Engineer: What is the target?

Analyst: A BTB domain-containing protein from the plant order Poales, possibly just one domain of it. Nothing here rests on binding measurements; every structure and outcome is a prediction.

Engineer: The target sequence is: MAEFFAHMREASAQRIMIEDMEAAVFKAMLHFIYTDTVPELDLELEAVETMAQHLLVAGDRYGLDRLKVICEGTLSGGINIDTVATTLALAEQHNCSHLKAKCVEFIISTPAILDAVVATEGYKHLETSCPAVLTSIVLSMRGRN

The starting design, a 79-residue minibinder, is: NSYSREERRRRSEVVAVDFIILAFREEKGEAAIGVEMVRAESYMDDENKIFILEGFFSDGSVFRLTLNKRENDLEVELL

Predicted complex (target, then binder):
């Protein structure tokens, strides 16, 4: 019989206030499991993309397939020069084929966007972490003409 | 698609165990080295929309994680 709680010593309770991104991700996952919603992604734009990136990784890790799909949708809607390379790396690493295609399409949409993205720190990391993705970018450019 | 009640409990338990381990290591620092979670038990109170995980670590630390969905509140306690 495993009634561990019947044998607990009374001790001073120590509450841990959880304010950082890692704790927010765990809270959002637990909320999602019970409600099938992610209200954290309905907030204002600045924090949402980073939160969606973390939840994408967590959703994949814990097998929360619908959470992963929600995060892919949020990230697809928020693609921009500053974050697209990081999002593309995550899409490759977590098998998000639609999100990957959206990121590549954005990167190659104009020469100005390509130049700006290539200059980002996220792209420099992409070159070393996901070299196969660079081939995808090149092939997509060839398909355009 | 929503999960069944048991699937929700099981998935919440997996996530909550990892969060408790993270919180324990953050709180104890080097004192957490070599300490393992010995037991964890979860249950749900659907009427009050509460999920609870309780248990203890090998150093005698007792924990409780409570998700209170009415308050949209997650609490972790070391007792």
């Amino acid at each position: 019989m495993a009634e561990f709680f019947a044998h607990m010593r009374e001790a001073s309770a120590q509450r841990i206030m959880i304010e950082d991104m890692e704790a927010a991700v765990f809270k959002a996952m637990l909320h999602f499991i019970y409600t099938d919603t992610v209200p954290e992604l309905d907030l204002e734009l600045e924090a949402v993309e980073t939160m969606a990136q973390h939840l994408l990784v967590a959703g994949d890790r814990y097998g929360l397939d619908r959470l992963k799909v929600i995060c892919e949708g949020t990230l697809s809607g928020g693609i921009n020069i500053d974050t697209v390379a990081t999002t593309l790396a995550l899409a490759e690493q977590h098998n998000c084929s639609h999100l990957k295609a959206k990121c590549v399409e954005f990167i190659i949409s104009t020469p100005a966007i390509l130049d700006a993205v290539v200059a980002t720190e996220g792209y420099k990391h992409l070159e070393t972490s996901c070299p196969a993705v660079l081939t995808s970018i090149v092939l997509s450019m060839r398909g355009r003409n | 698609n929503s999960y069944s009640r048991e699937e929700r409990r099981r998935r919440s338990e997996v996530v909550a165990v990892d969060f408790i381990i993270l919180a324990f290591r953050e709180e104890k620092g080097e004192a957490a080295i070599g300490v393992e979670m010995v037991r964890a038990e979860s249950y749900m109170d659907d009427e009050n929309k509460i999920f609870i995980l309780e248990g203890f670590f090998s150093d005698g630390s007792v924990f409780r994680l409570t998700l209170n969905k009415r308050e949209n509140d997650l609490e972790v306690e070391l007792l």

Where does it sit?

Analyst: On a largely helical surface that includes the target's Phe26, Leu30, Ile33, Tyr34 and Tyr62. The binder presents its first helix and a sheet, whose fourth strand runs alongside the target's Gln14 to Ile16. Each round is compared with the reference, the best design so far.

Engineer: What happens with F19L in the helix and V76E in strand 4?

Analyst: The modelled interaction gets weaker. The binder's Phe19 touches the target's Ile18, Ala23 and Phe26, while leucine reaches only Phe26. The binder shifts, and strand 4 loses its backbone hydrogen bonds to target Ile16 and Gln14 and its salt bridge to Arg15. Either substitution could be responsible.

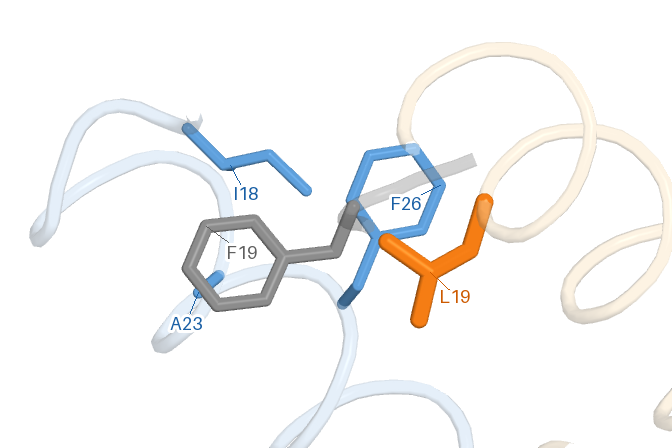
F19L beside target Ile18, Ala23 and Phe26, with the old side chain gray, the new one orange and target residues blue. Each close-up shows one of several predicted models, with close polar atoms joined by dashes; the discussion ignores those that don't recur across predictions.

Engineer: And G55W in strand 2 with L79Q at the C-terminus?

Analyst: That ranks far lower, with no reliable placement of the binder. In the reference, Gly55 grazes the target's Phe5 and Leu79 rests against its Ala13. Tryptophan may be too bulky, or glutamine may give up a useful nonpolar contact.

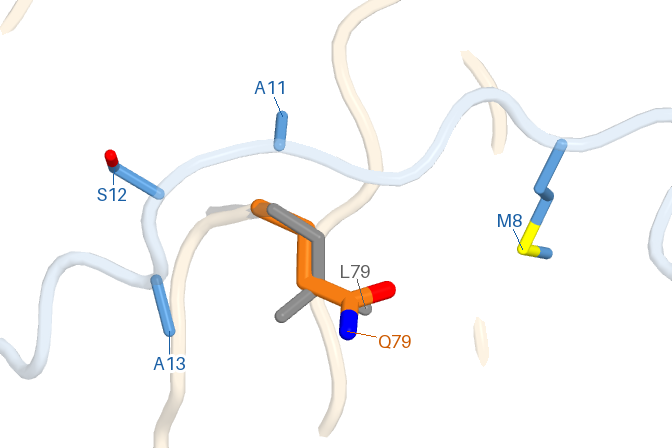
L79Q laid onto the earlier pose, near target Met8, Ala11, Ser12 and Ala13.

Engineer: How about R9I and V15Y, both in the helix?

Analyst: The modelled interface deteriorates sharply, leaving no trustworthy binding arrangement. The binder's Arg9 only brushes target Tyr34, but Val15 nestles among target Phe26, Met29, Leu30 and Tyr62. Tyrosine plausibly overfills that hydrophobic pocket, though R9I may contribute.

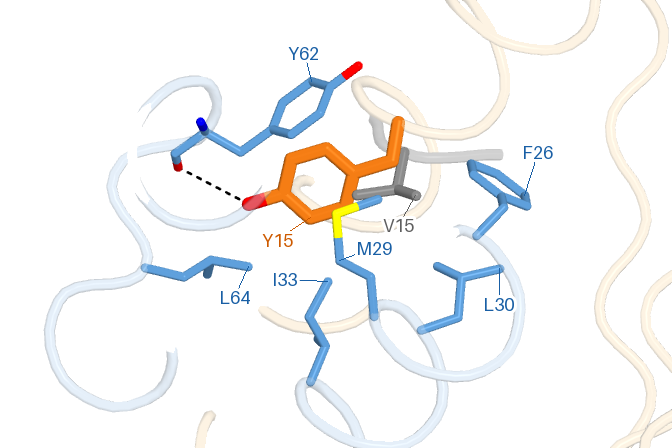
V15Y among target Phe26, Met29, Leu30, Ile33, Tyr62 and Leu64.

Engineer: What does F56E in strand 2 do?

Analyst: The ranking is about the same. Neither side chain keeps contact with the target. The binder moves, bringing its Ala23 against target Phe4 and losing the backbone bonds from Val76 and Leu78, which suggests that this strand pairing is dispensable.

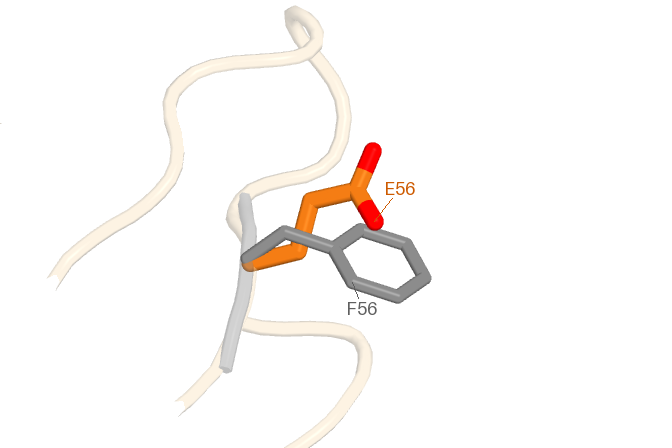
F56E with the old binder laid onto the new pose and no target residue close enough to draw.

Engineer: And E41Q in strand 1?

Analyst: The modelled interaction is essentially unchanged. Neither glutamate nor glutamine engages the target consistently, so the charge seems to matter little.

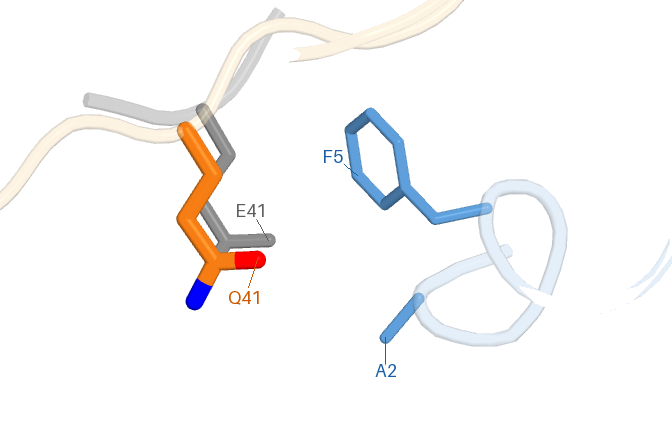
E41Q with target Ala2 and Phe5.

Engineer: What about R39I, on the same strand?

Analyst: It ranks lower. Neither arginine nor isoleucine has a lasting target contact, and the binder's Arg11 actually gains one with target Leu64. The contacts don't explain this result.

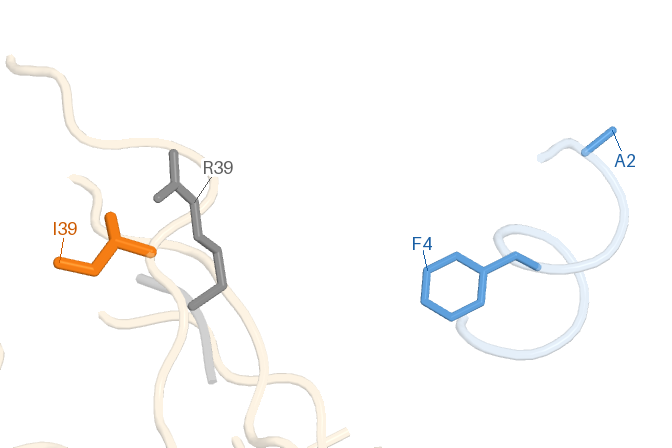
R39I with target Ala2 and Phe4.

Engineer: How does A23D in the helix fare?

Analyst: The modelled interaction becomes much weaker, and the binder finds no dependable position. Its Ala23 lies just within reach of the target's Ile16. Aspartate probably puts a charge where it is poorly solvated, and it also favors a helix less than alanine does.

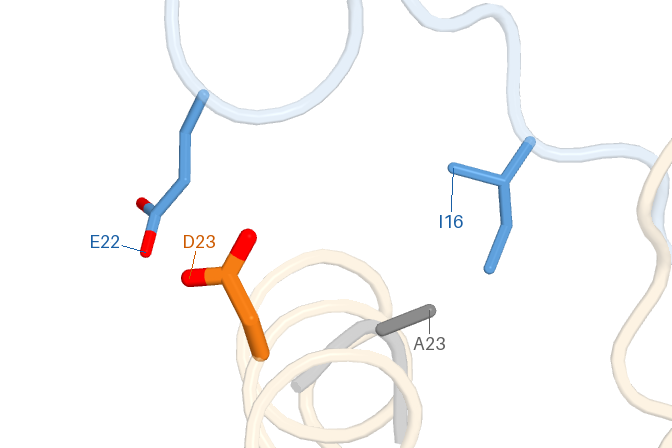
A23D laid onto the earlier pose, near target Ile16 and Glu22.

Engineer: And R39M?

Analyst: It ranks level with the reference. Methionine reaches the target's Met1, where arginine had no regular partner, with no evident benefit. Since methionine is tolerated, lost charge alone cannot explain the isoleucine result.

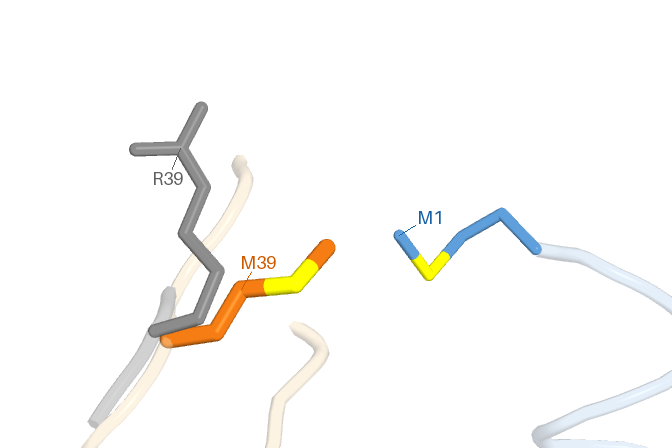
R39M beside target Met1, with the old binder laid onto the new pose.

Engineer: What comes of E27I in the helix with L74E in strand 4?

Analyst: The modelled interface deteriorates. Binder position 27 touches target Ile16 either way. Leu74 lies against target Lys27 and Leu30, whereas glutamate forms a salt bridge with Lys27 but lets go of Leu30. The binder also shifts, losing its salt bridge to target Arg15. The new ion pair may be poor compensation for hydrophobic packing, but the substitutions aren't separated.

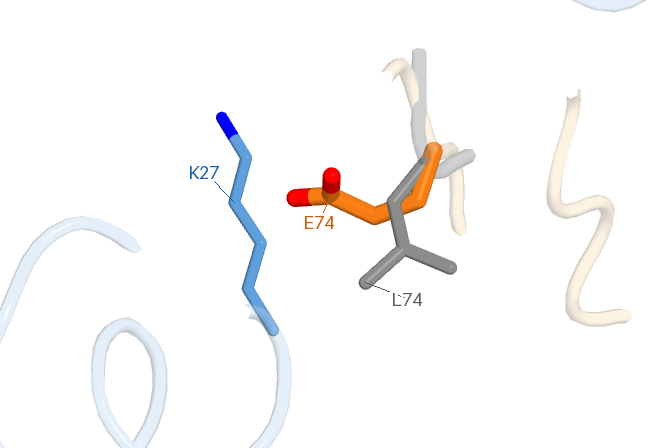
L74E beside target Lys27, with the old binder laid onto the new pose.

Engineer: And M44L in strand 1?

Analyst: There is no real change in rank. Leucine meets the target's Tyr34 as methionine does, so either nonpolar chain seems to serve. The binder's Asn72 adds a hydrogen bond to target His31.

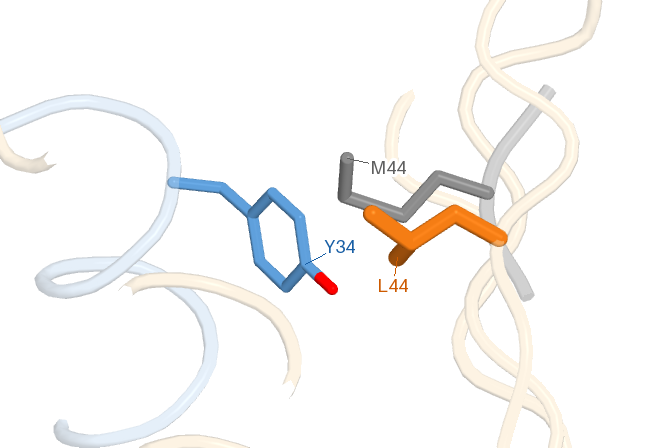
M44L beside target Tyr34.

Engineer: What about R8F in the helix with R39H?

Analyst: The design ranks far lower. Phenylalanine keeps Arg8's contacts with target Ile33 and Tyr34, and position 39 stays unengaged. Elsewhere, binder Tyr3 leaves target Leu64, Asp18 loses its salt bridge to target Arg61, and Val76 its backbone bond to target Ile16. A rigid ring may substitute badly for flexible, charged arginine, though histidine could share the blame.

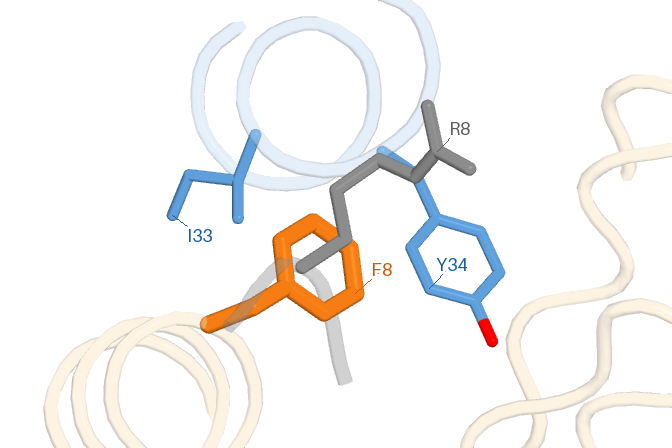
R8F beside target Ile33 and Tyr34.

Engineer: And F51L in strand 2 with L78N in strand 4?

Analyst: The modelled interface holds about steady. Leucine only skims target Tyr34, which Phe51 leans on, while the binder's Ser12 gains a hydrogen bond to that tyrosine. Position 78 still bonds to target Gln14, understandably, since that link uses the backbone.

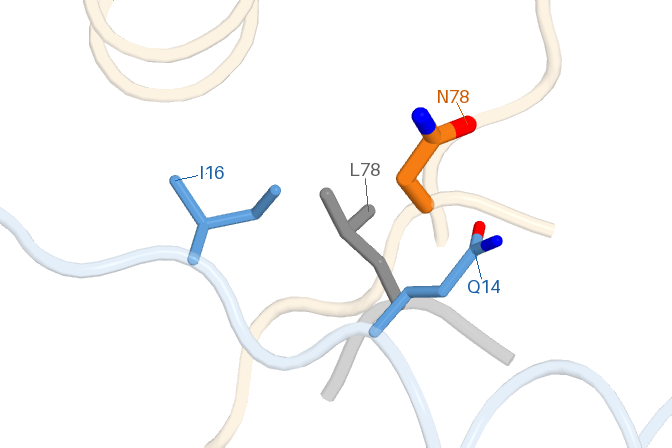
L78N near target Gln14 and Ile16.

Engineer: How does E77Q in strand 4 do?

Analyst: The modelled interaction gets stronger, and this becomes the reference. Glu77 hardly reaches target Gln14, whereas glutamine settles against Ala13. The binder's Ala16, Phe19 and Arg64 gain contacts with target Phe26, Glu22 and Phe5 respectively, while its Asp18 comes away from Phe26, and Phe51 and Lys69 from Tyr34. A neutral amide may be easier to tuck against the target, though the contact changes are mixed.

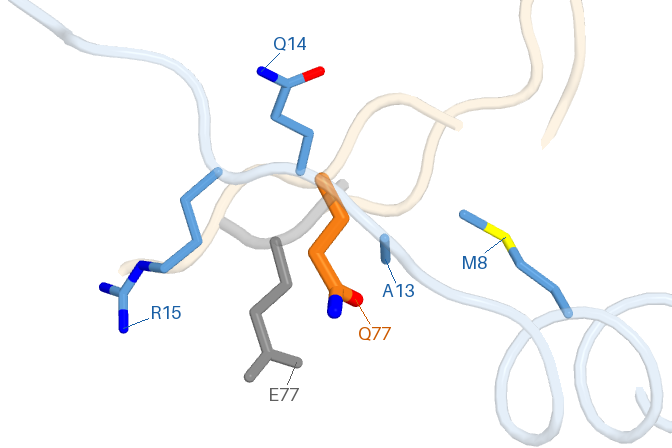
E77Q near target Met8, Ala13, Gln14 and Arg15.

Engineer: On that background, what about S12M in the helix with M44I?

Analyst: The pair ranks about the same. Binder Ser12 touches only target Leu30, while methionine extends to Ile33 and Tyr34. Isoleucine at 44 retains its Tyr34 contact. The binder resettles, gaining contacts at target Ile33 but losing some at Phe26, Glu22 and Ile16, so the effects may cancel.

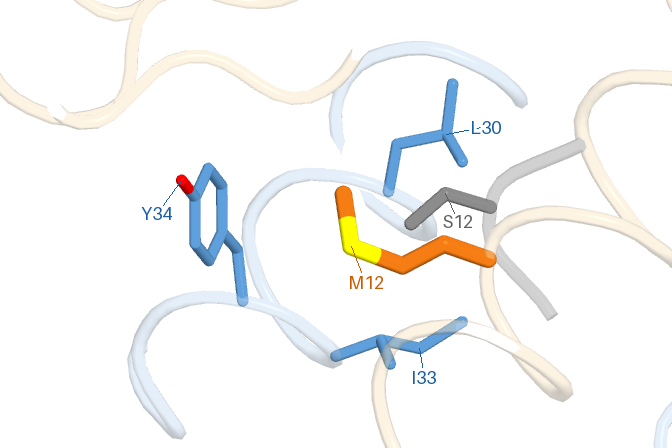
S12M, paired here with M44I, beside target Leu30, Ile33 and Tyr34.

Engineer: And F19L alone?

Analyst: It ranks lower. The binder's Phe19 spans target Ile18, Glu22, Ala23 and Phe26, but leucine holds only Phe26. As the binder moves, its Ala16 and Leu65 also leave Phe26. This isolates a substitution from the first round and suggests that the broad aromatic ring covers the patch better.

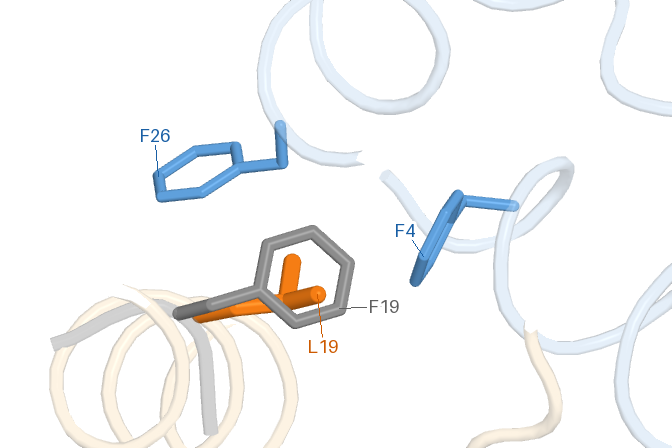
F19L with target Phe4 and Phe26, the old binder laid onto the new pose.

Engineer: What about S12M with L67F in strand 3?

Analyst: The modelled interaction stays much as it is. Methionine again reaches target Leu30, Ile33 and Tyr34. Phenylalanine adds target His31 and Tyr34 to Leu67's contacts with Lys27 and Leu30. The binder repositions and again gives up contacts at Phe26, Glu22 and Ile16, perhaps offsetting the extra packing.

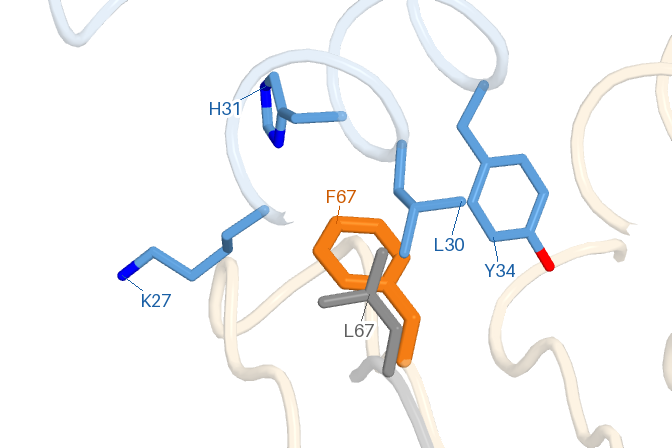
L67F among target Lys27, Leu30, His31 and Tyr34, with the old binder laid onto the new pose.

Engineer: And S12M with K69A, in the loop after strand 3?

Analyst: The modelled interface improves, making this the reference, with E77Q retained. Methionine covers the same patch, and alanine sits against target Tyr34, which Lys69 only grazes. The binder shifts: its Tyr3 and Val15 reach target Ile33, and Arg8 bonds to that residue's backbone, although Asp18 loses its salt bridge to target Arg61. Trimming the lysine may allow a closer fit around Tyr34, but neither substitution appears alone, so the credit goes to the pair.

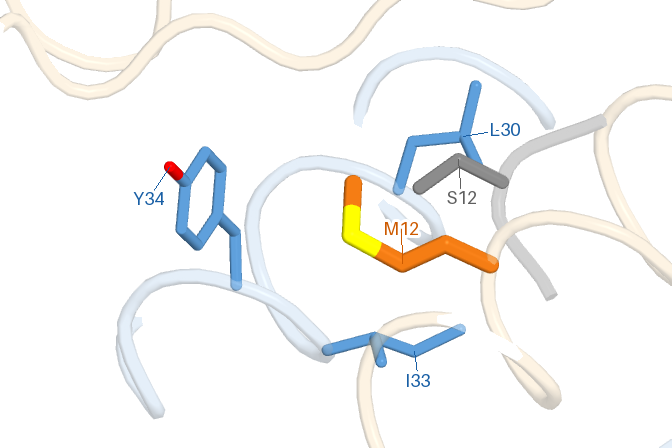
S12M, paired here with K69A, beside target Leu30, Ile33 and Tyr34.

Engineer: What happens with F19H and F51Y?

Analyst: The modelled interaction gets far weaker, and no convincing complex emerges. In the reference, Phe19 contacts target Ala23 and Phe26, and Phe51 contacts Tyr34. Both substitutions add polar groups at nonpolar contacts. The leucine result makes position 19 a suspect, but either could be responsible.

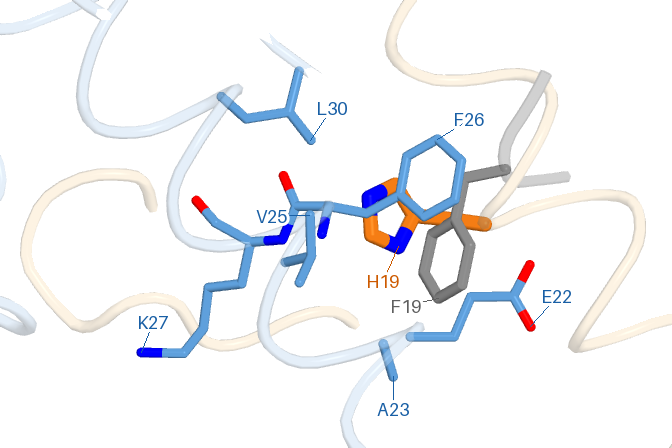
F19H laid onto the earlier pose, near target Glu22, Ala23, Val25, Phe26, Lys27 and Leu30.

Engineer: And V15L?

Analyst: That ranks lower. Leucine keeps valine's contacts with target Met29, Leu30, Ile33 and Tyr62 but loses Phe26. Binder Leu65 leaves target Leu30, and Asn72 loses a hydrogen bond to target Lys27. Strand 4 regains its links to target Arg15 and Ile16, evidently without making up the difference. As with tyrosine, the pocket seems to prefer something smaller.

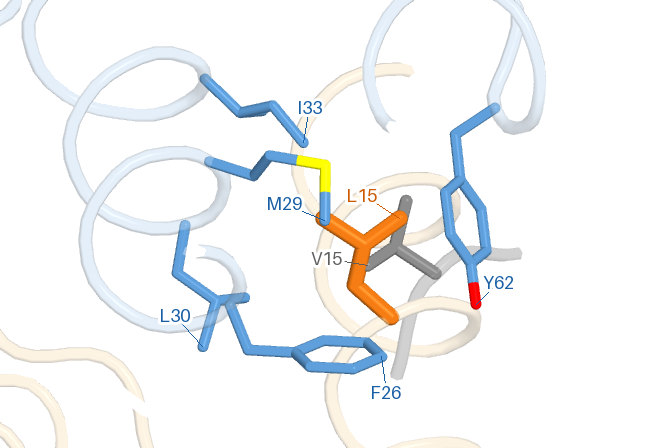
V15L among target Phe26, Met29, Leu30, Ile33 and Tyr62.

Engineer: Which design is best overall?

Analyst: The one carrying S12M, K69A and E77Q. It ranks far higher than the start, and its interface is predicted with confidence. Its sequence is: NSYSREERRRRMEVVAVDFIILAFREEKGEAAIGVEMVRAESYMDDENKIFILEGFFSDGSVFRLTLNARENDLEVQLL

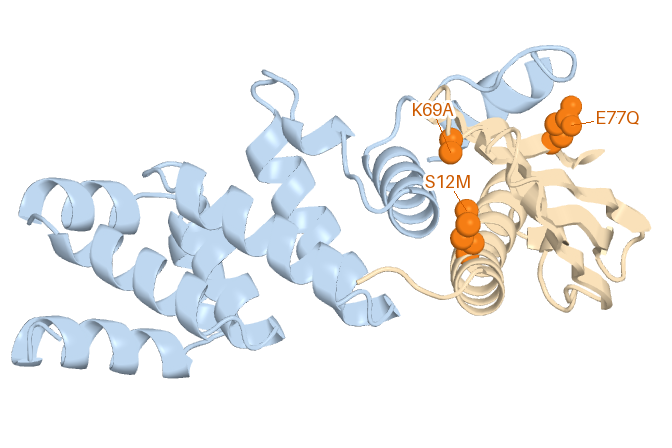
The final complex, with the target pale blue, the binder pale orange and side chains that differ from the start as orange spheres.

Engineer: So what does this target want from a binder?

Analyst: The predictions favor close nonpolar coverage of its Phe26, Leu30, Ile33 and Tyr34. On the binder's helix, that means compact valine at 15, phenylalanine at 19 and a small, uncharged residue at 23. Methionine at 12 helps in combination with alanine at 69. Binder Met44, Phe51 and Leu67 gather around Tyr34 and tolerate some hydrophobic swaps, while Leu65 and Leu74 cover Leu30.

Polar contacts line the edges. Binder Arg8 bonds to the target's Ile33 backbone and Asp36, Arg11 to its Gly63 backbone, Asp18 to its Tyr62, and Asn72 to its Lys27, His31 and Glu40. Glutamine is favored over glutamate at binder position 77, although it has no clear contact in the final model, and strand 4's backbone pairing appears optional.

At binder positions, the predictions argue against extra bulk at 15, leucine at 19, aspartate at 23 and isoleucine at 39. Histidine at 19, phenylalanine at 8 and glutamate at 74 are also suspect, though each appears only alongside another substitution.